Substitutions in a nanobody against a ParB/Sulfiredoxin domain-containing protein

The starting design is a nanobody that sits against a ParB/Sulfiredoxin domain-containing protein using all three of its binding loops, CDR1, CDR2 and CDR3, and part of its framework. All structures and outcomes here are computed rather than measured, so real binding may differ.

Target sequence: MGKTYSVDALLDLTRNTPVVDFDLKRVTWMIDDDYDVKRMRAADISVPIIVTQLPTGEWVTLDGYHRVIKAAWQEKRKTIPAKIVTPQMLKTL

Starting nanobody: DVQLVESGGGLVQAGGSLRLSCAASGFTFSKSVMYWGRQAPGKGREWVSGINNNGDSFAYASSVKGRFTISRDNAKNTLYLQMNNLKPEDTALYYCVKIILPRDSDGRKVSWFIYWGQGTQVTVSS

The two are predicted to dock like this:
Amino acid sequence: MGKTYSVDALLDLTRNTPVVDFDLKRVTWMIDDDYDVKRMRAADISVPIIVTQLPTGEWVTLDGYHRVIKAAWQEKRKTIPAKIVTPQMLKTL
Amino acid sequence: DVQLVESGGGLVQAGGSLRLSCAASGFTFSKSVMYWGRQAPGKGREWVSGINNNGDSFAYASSVKGRFTISRDNAKNTLYLQMNNLKPEDTALYYCVKIILPRDSDGRKVSWFIYWGQGTQVTVSS
Repeated sequence: MGKTYSVDALLDLTRNTPVVDFDLKRVTWMIDDDYDVKRMRAADISVPIIVTQLPTGEWVTLDGYHRVIKAAWQEKRKTIPAKIVTPQMLKTL
Repeated sequence: DVQLVESGGGLVQAGGSLRLSCAASGFTFSKSVMYWGRQAPGKGREWVSGINNNGDSFAYASSVKGRFTISRDNAKNTLYLQMNNLKPEDTALYYCVKIILPRDSDGRKVSWFIYWGQGTQVTVSS
């Protein structure tokens, strides 16, 4: 089943969501090499990403794909600021 | 239309091996992150192993690490799962999954799609 989210809706939904340090290893297996290098280099890794944990146990990045790539591979960080949304919160969209 | 067709399941004795295949069509396979999931009788769905689009990064659930190997052949649009040293607890319906990863807000929308195949049954007898 496919899901599509408006970025504006995700940003609004998470307006008051706390920012946490998120372990990048949870999502790095999902990084592919088909990304825009110019966008990656320009990404601001201080801007919180938005992530959710699926009921099957894996984490997915809803917003901030290029920030994840930059933080993990270029900057060699172990963590990145993130806002965690739950599947229940996503149902309101 | 996205199509995912799993094959290679069957009945096998404990300690045996099987190789699952997932034939993909209707999308650019070489740009997609894929994973294998399974569902044992009376249990919820479980992520087994995932692999990035070019096959150079992958991960395994702890229950299968060292016994299962995920791989892909982008020229054949096929995802594989080599399952060795099978145990009765590996008995499940195995299905491949396509994920479209979210992108930054360049286009004002983020698409996150999860597509599932019908699955192939693996039964491991003791």

Residues are numbered sequentially along each chain, not by an antibody scheme. The binder's V33, Y35, W47 and A59 gather around target W29. In CDR3, R103 and D106 form salt bridges with target D32 and R39 respectively, while V110, W112 and I114 make backbone hydrogen bonds along the target's N-terminus. Each mutant is made from and compared with the template, the best design so far.

1. Problem: What happens when the starting design receives F58T in CDR2 and V110L in CDR3? Solution: The mutant ranks higher and becomes the template. L110 keeps the backbone hydrogen bond to target Y5 and trades valine's contact with L62 for packing against Y5 and V7, suitable partners for a longer hydrophobic side chain. T58 grazes target W29, whereas F58 has no steady partner. Neither substitution can be credited alone.

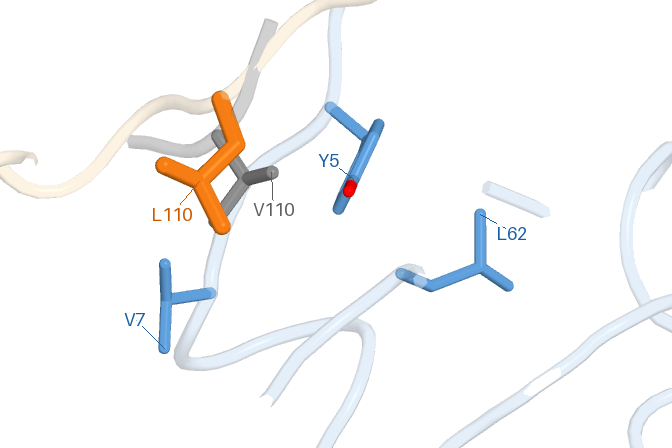
V110L near target Y5, V7 and L62, with the old side chain gray, the new one orange and target residues blue. Each close-up shows one of several predicted models, with close polar atoms joined by dashes; the text goes by what most predictions agree on, which may be fewer bonds.

2. Problem: How do R103Y and L110P, both in CDR3, fare together? Solution: They rank far lower, and the binder cannot be placed reliably. In the template, R103 pairs with target D32 and hydrogen-bonds to Y65 and the D34 backbone. Tyrosine lacks that charge, and proline lacks the amide hydrogen that may serve the backbone bond to target Y5. Either loss could be responsible.

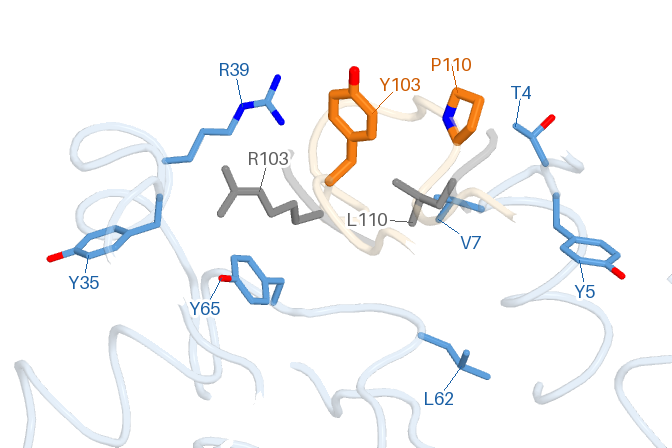
R103Y and L110P with target residues including Y5, V7 and Y65.

3. Problem: What does removing a CDR3 charge with D106N do? Solution: It is predicted to impair binding. The template's D106 only brushes target R39. N106 hydrogen-bonds to it through the backbone, while binder W112 loses its packing against target K3 and L62. A negative charge near the arginine may be useful even without close contact.

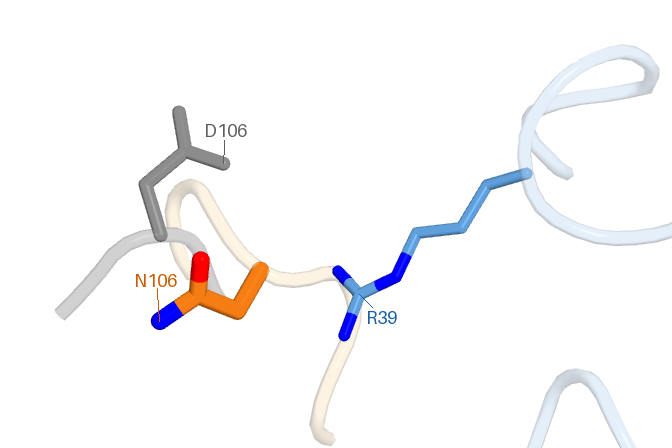
D106N beside target R39.

4. Problem: How does I114D, late in CDR3, compare with the template? Solution: It scores above the template and is carried forward. Isoleucine lies against target M1 and shares a backbone hydrogen bond with it. Aspartate gives up both interactions and sits near the like-charged target E58. Binder W112 regains a contact with target L54, but the contacts do not readily explain the gain.

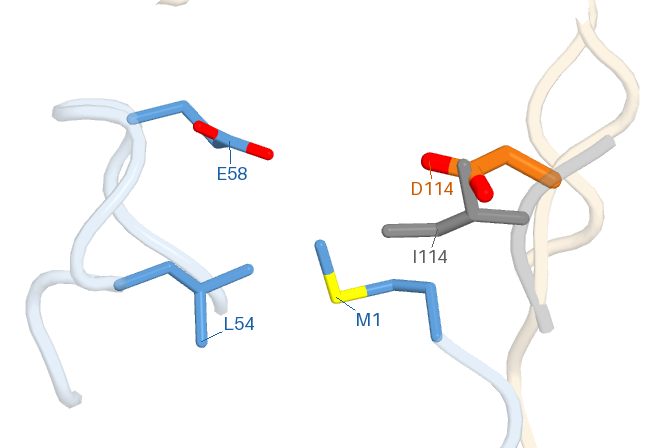
I114D with target M1, L54 and E58.

5. Problem: What follows from V33Y in CDR1? Solution: The mutant is predicted to bind much more weakly. Valine rests against target W29 and M30, while the tyrosine version has no dependable placement. A site that suits a compact hydrophobic side chain probably lacks room for a ring.

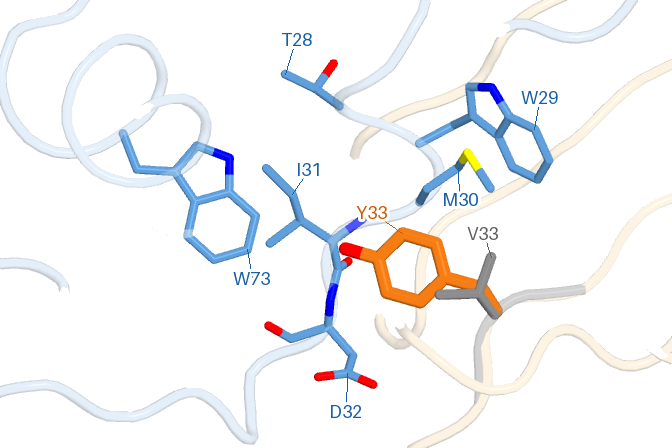
V33Y laid onto the template's pose, near target W29, M30 and I31.

6. Problem: Where does Y35V in CDR1 rank? Solution: It ranks lower. Both side chains touch target W29, and binder W112 exchanges target L54 for M1. The short valine may cover the tryptophan less fully than tyrosine does, although the contact survives.

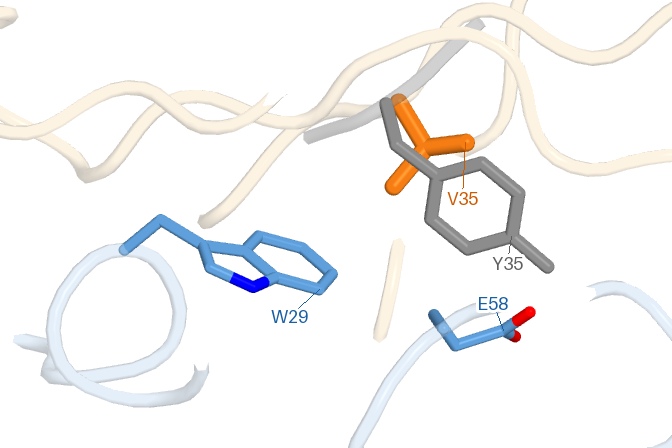
Y35V beside target W29 and E58.

7. Problem: What is the effect of N52M in CDR2? Solution: It is predicted to destabilize the complex greatly. N52 lies against target W29, and their backbones share a hydrogen bond. With methionine, the binder's position becomes uncertain. A short polar side chain may be what lets this loop approach so closely.

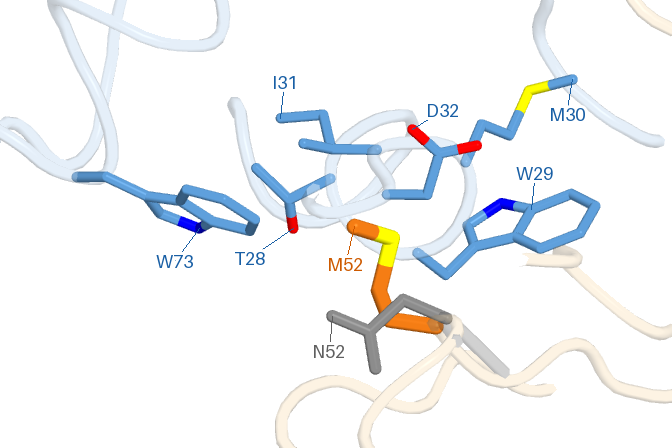
N52M laid onto the template's pose, near target T28, W29 and M30.

8. Problem: How does the design respond to S57G in CDR2? Solution: The mutant scores below the template. Serine hydrogen-bonds to target T28 and the W29 backbone, whereas glycine retains just a glancing contact with W29. Losing the hydroxyl and its bonds is the likely cost.

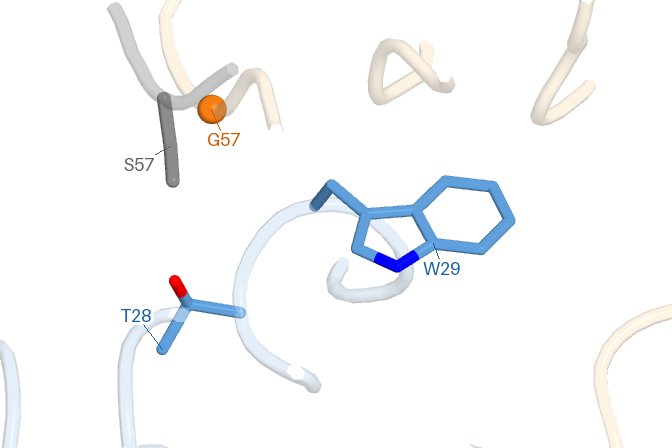
S57G beside target T28 and W29.

9. Problem: What comes of pairing A59G in CDR2 with P102L in CDR3? Solution: The ranking hardly moves, and the template stays. Without alanine's methyl group, position 59 only skims target W29, and neither residue at 102 has a steady partner. Elsewhere, binder N54 gains a hydrogen bond to target D33, and binder R103 one to the target's T61 backbone, so gains and losses may cancel.

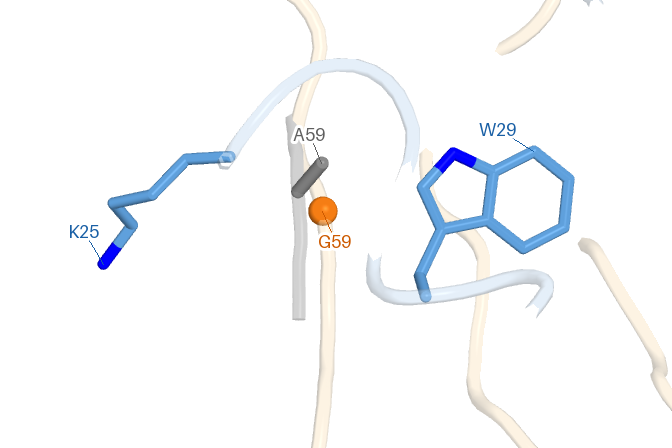
A59G with target K25 and W29.

10. Problem: What if Y35V in CDR1 comes with S111Q in CDR3? Solution: The pair ranks far lower, with no trustworthy docked arrangement. In the template, Y35 meets target W29 and S111 lightly touches target K3 and T4. Since Y35V alone costs less, glutamine seems to add harm in this combination, perhaps by crowding the target's N-terminal segment.

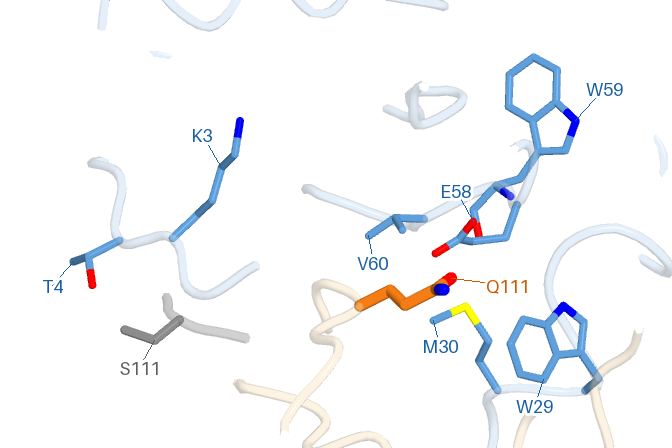
S111Q laid onto the template's pose, with target residues including K3 and T4.

11. Problem: How does the charge reversal R103E in CDR3 turn out? Solution: Predicted binding is much weaker. Arginine forms a salt bridge with target D32 and also engages D34 and Y65, but glutamate holds no lasting contact. Its shorter reach and negative charge both appear ill suited to this acidic patch.

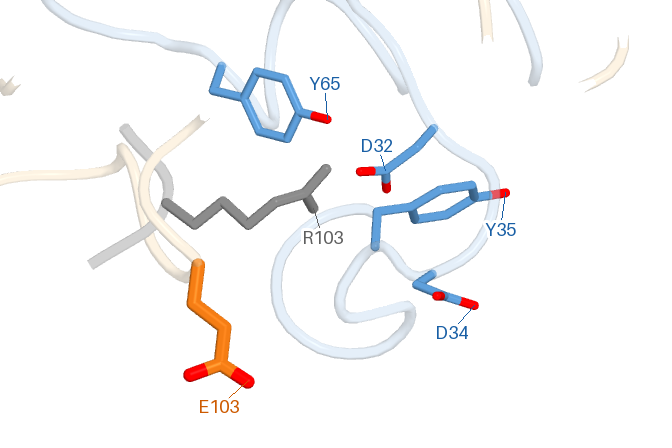
R103E near target D32, D34 and Y65.

12. Problem: What does adding a methyl group through G50A in CDR2 do? Solution: The mutant scores far below the template. G50 just reaches target W29, and with alanine no reliable binding mode emerges. The absence of a side chain probably leaves space for the tryptophan, so a faint contact can still mark a sensitive position.

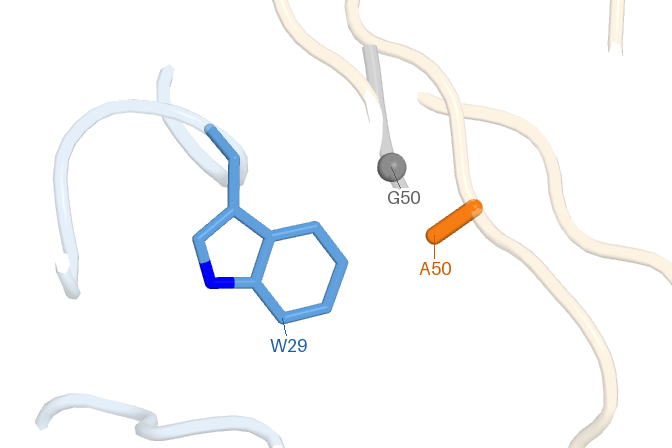
G50A beside target W29.

13. Problem: How does V33F in CDR1 fare? Solution: It is predicted to impair binding severely. Valine's fit against target W29 and M30 gives way to an uncertain complex. Phenylalanine behaves like tyrosine despite having no hydroxyl, which points to ring size as the difficulty.

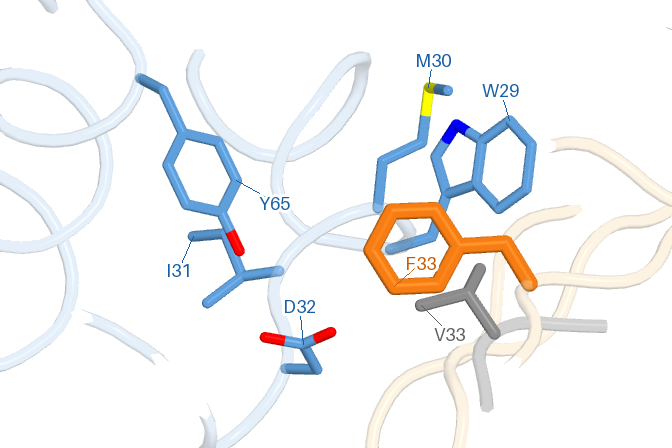
V33F near target W29, M30 and Y65.

14. Problem: What results from V33Y in CDR1 together with N53G in CDR2? Solution: This mutant ranks far lower and has no well-defined pose. The template's N53 touches target D32 and hydrogen-bonds to D33. Removing its side chain does not rescue V33Y, and because that substitution is so costly alone, the effect of N53G cannot be separated.

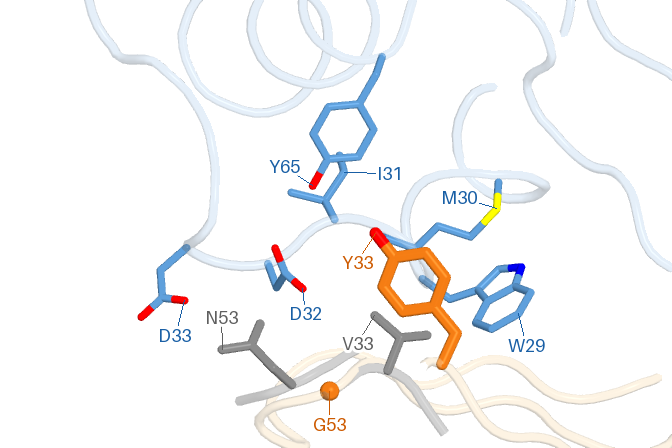
V33Y and N53G near target W29, M30, D32 and D33.

15. Problem: What happens with G50L in CDR2? Solution: The complex is predicted to be much less stable. Leucine contacts target W29 and E58, going beyond glycine's light touch, but the binder shifts. Its Y35 and W47 both leave target W29, and W47 loses a backbone hydrogen bond to target T56. As with alanine, a side chain here seems to intrude on the tryptophan's space.

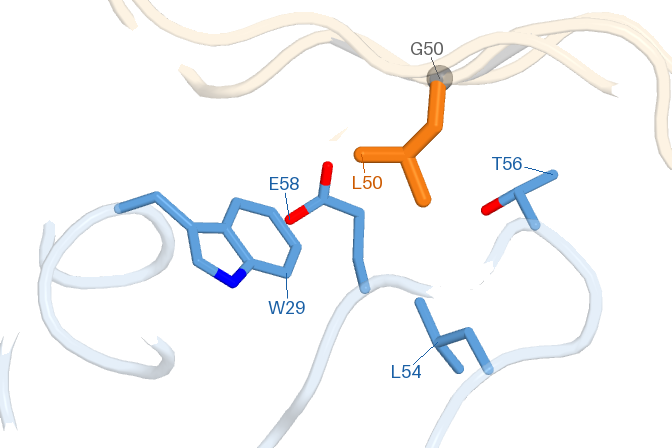
G50L with the template laid onto the new pose, near target W29, T56 and E58.

16. Problem: Where does N52Y in CDR2 place the design? Solution: It falls far below the template. The binder can no longer be positioned with confidence, leaving asparagine's packing and backbone bond with target W29 without a clear counterpart. Tyrosine and methionine are both larger than asparagine, which suggests limited room.

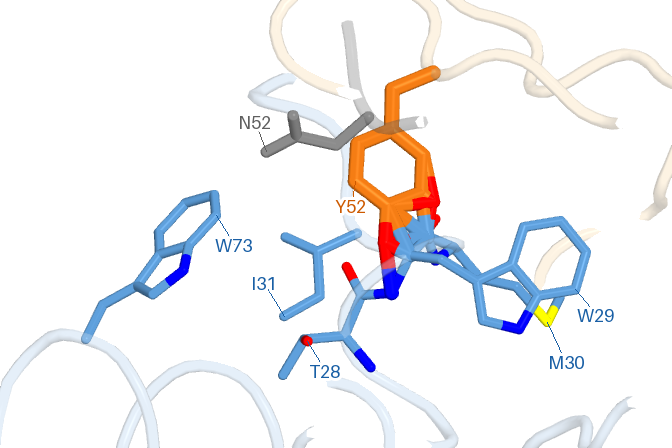
N52Y near target T28, W29 and W73.

17. Problem: What does K109L in CDR3 change? Solution: The mutant is predicted to bind more tightly and becomes the template. Lysine has no consistent partner, whereas leucine nestles against target V60 and L62 and makes backbone hydrogen bonds to Y5 and L62. Binder S111 gains a backbone bond to target K3, although binder W112 leaves target V60. Leucine plausibly anchors the loop on this hydrophobic strand.

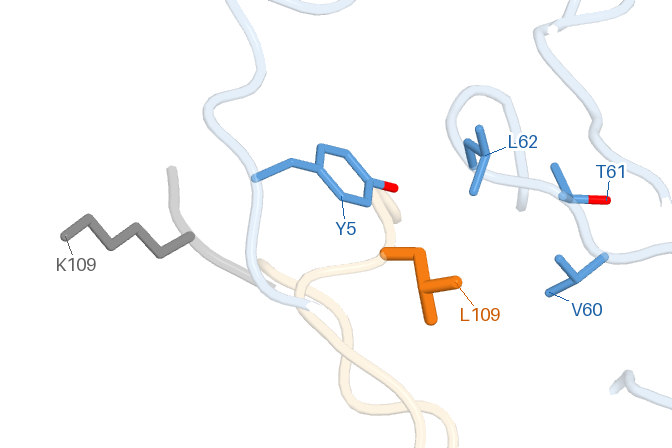
K109L with the previous template laid onto the new pose, near target Y5, V60, T61 and L62.

18. Problem: How does L110R, next door in CDR3, compare? Solution: It ranks about the same and is not adopted. In this template, L110 makes only slight contact with target K3, T4 and Y5, while R110 forms a backbone hydrogen bond with T4. With L109 in place, the side chain at 110 appears to contribute little.

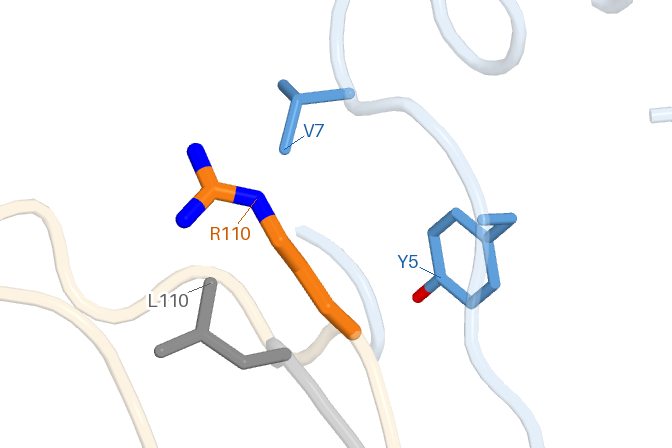
L110R near target Y5 and V7.

19. Problem: What is the joint effect of Y35K in CDR1 and the reversion T58F in CDR2? Solution: Predicted binding is essentially unchanged, so the template stands. Lysine preserves the contact with target W29 and adds a salt bridge to E58, while binder S111 loses its backbone bond to target K3. Either residue at binder position 58 only grazes W29. Lysine's long chain may stand in for tyrosine better than valine does, though the two substitutions could mask each other.

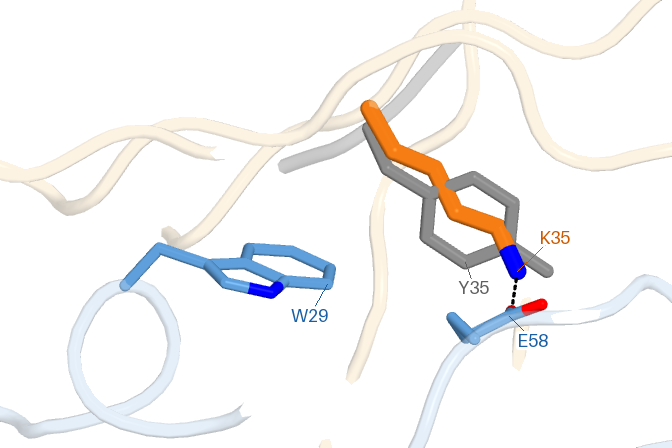
Y35K beside target W29 and E58.

The best design overall is mutant 17, which carries F58T, K109L, V110L and I114D. It ranks far higher than the starting design, and its interface is predicted with confidence.

Final nanobody: DVQLVESGGGLVQAGGSLRLSCAASGFTFSKSVMYWGRQAPGKGREWVSGINNNGDSTAYASSVKGRFTISRDNAKNTLYLQMNNLKPEDTALYYCVKIILPRDSDGRLLSWFDYWGQGTQVTVSS

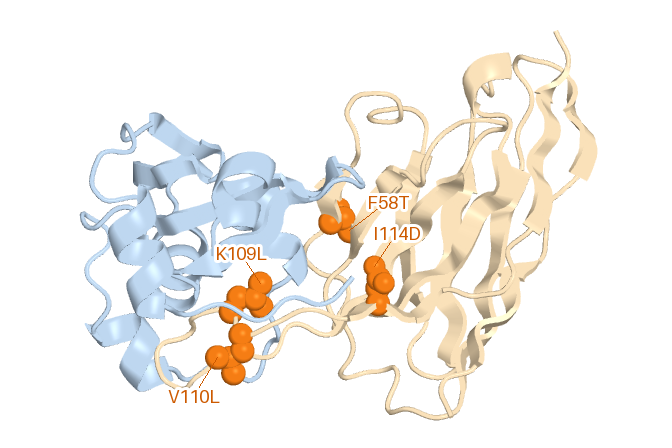
The whole final complex, with the target pale blue, the binder pale orange and the side chains that differ from the start as orange spheres.

The predictions favor a binder that fits closely around target W29. Binder Y35, W47 and A59 lie against the tryptophan, alongside three positions that seem to need small residues: valine at 33, glycine at 50 and asparagine at 52. Position 35 appears to prefer a side chain with some reach, and serine at 57 supplies hydrogen bonds at neighboring target T28 and the W29 backbone.

In CDR3, the predictions favor arginine at 103 near the target's acidic patch and Y65, aspartate at 106 opposite target R39, and a hydrophobic leucine at 109 against target V60 and L62. Binder residues 111 to 113 pair with the backbone of the target's N-terminus, with W112 adding packing. Position 110 accepts leucine or arginine, and aspartate is preferred to isoleucine at 114 for reasons that remain unclear. The main things to avoid are added bulk at 33, 50 or 52 and a negative charge at 103, followed by valine at 35, loss of the hydroxyl at 57 and loss of the charge at 106.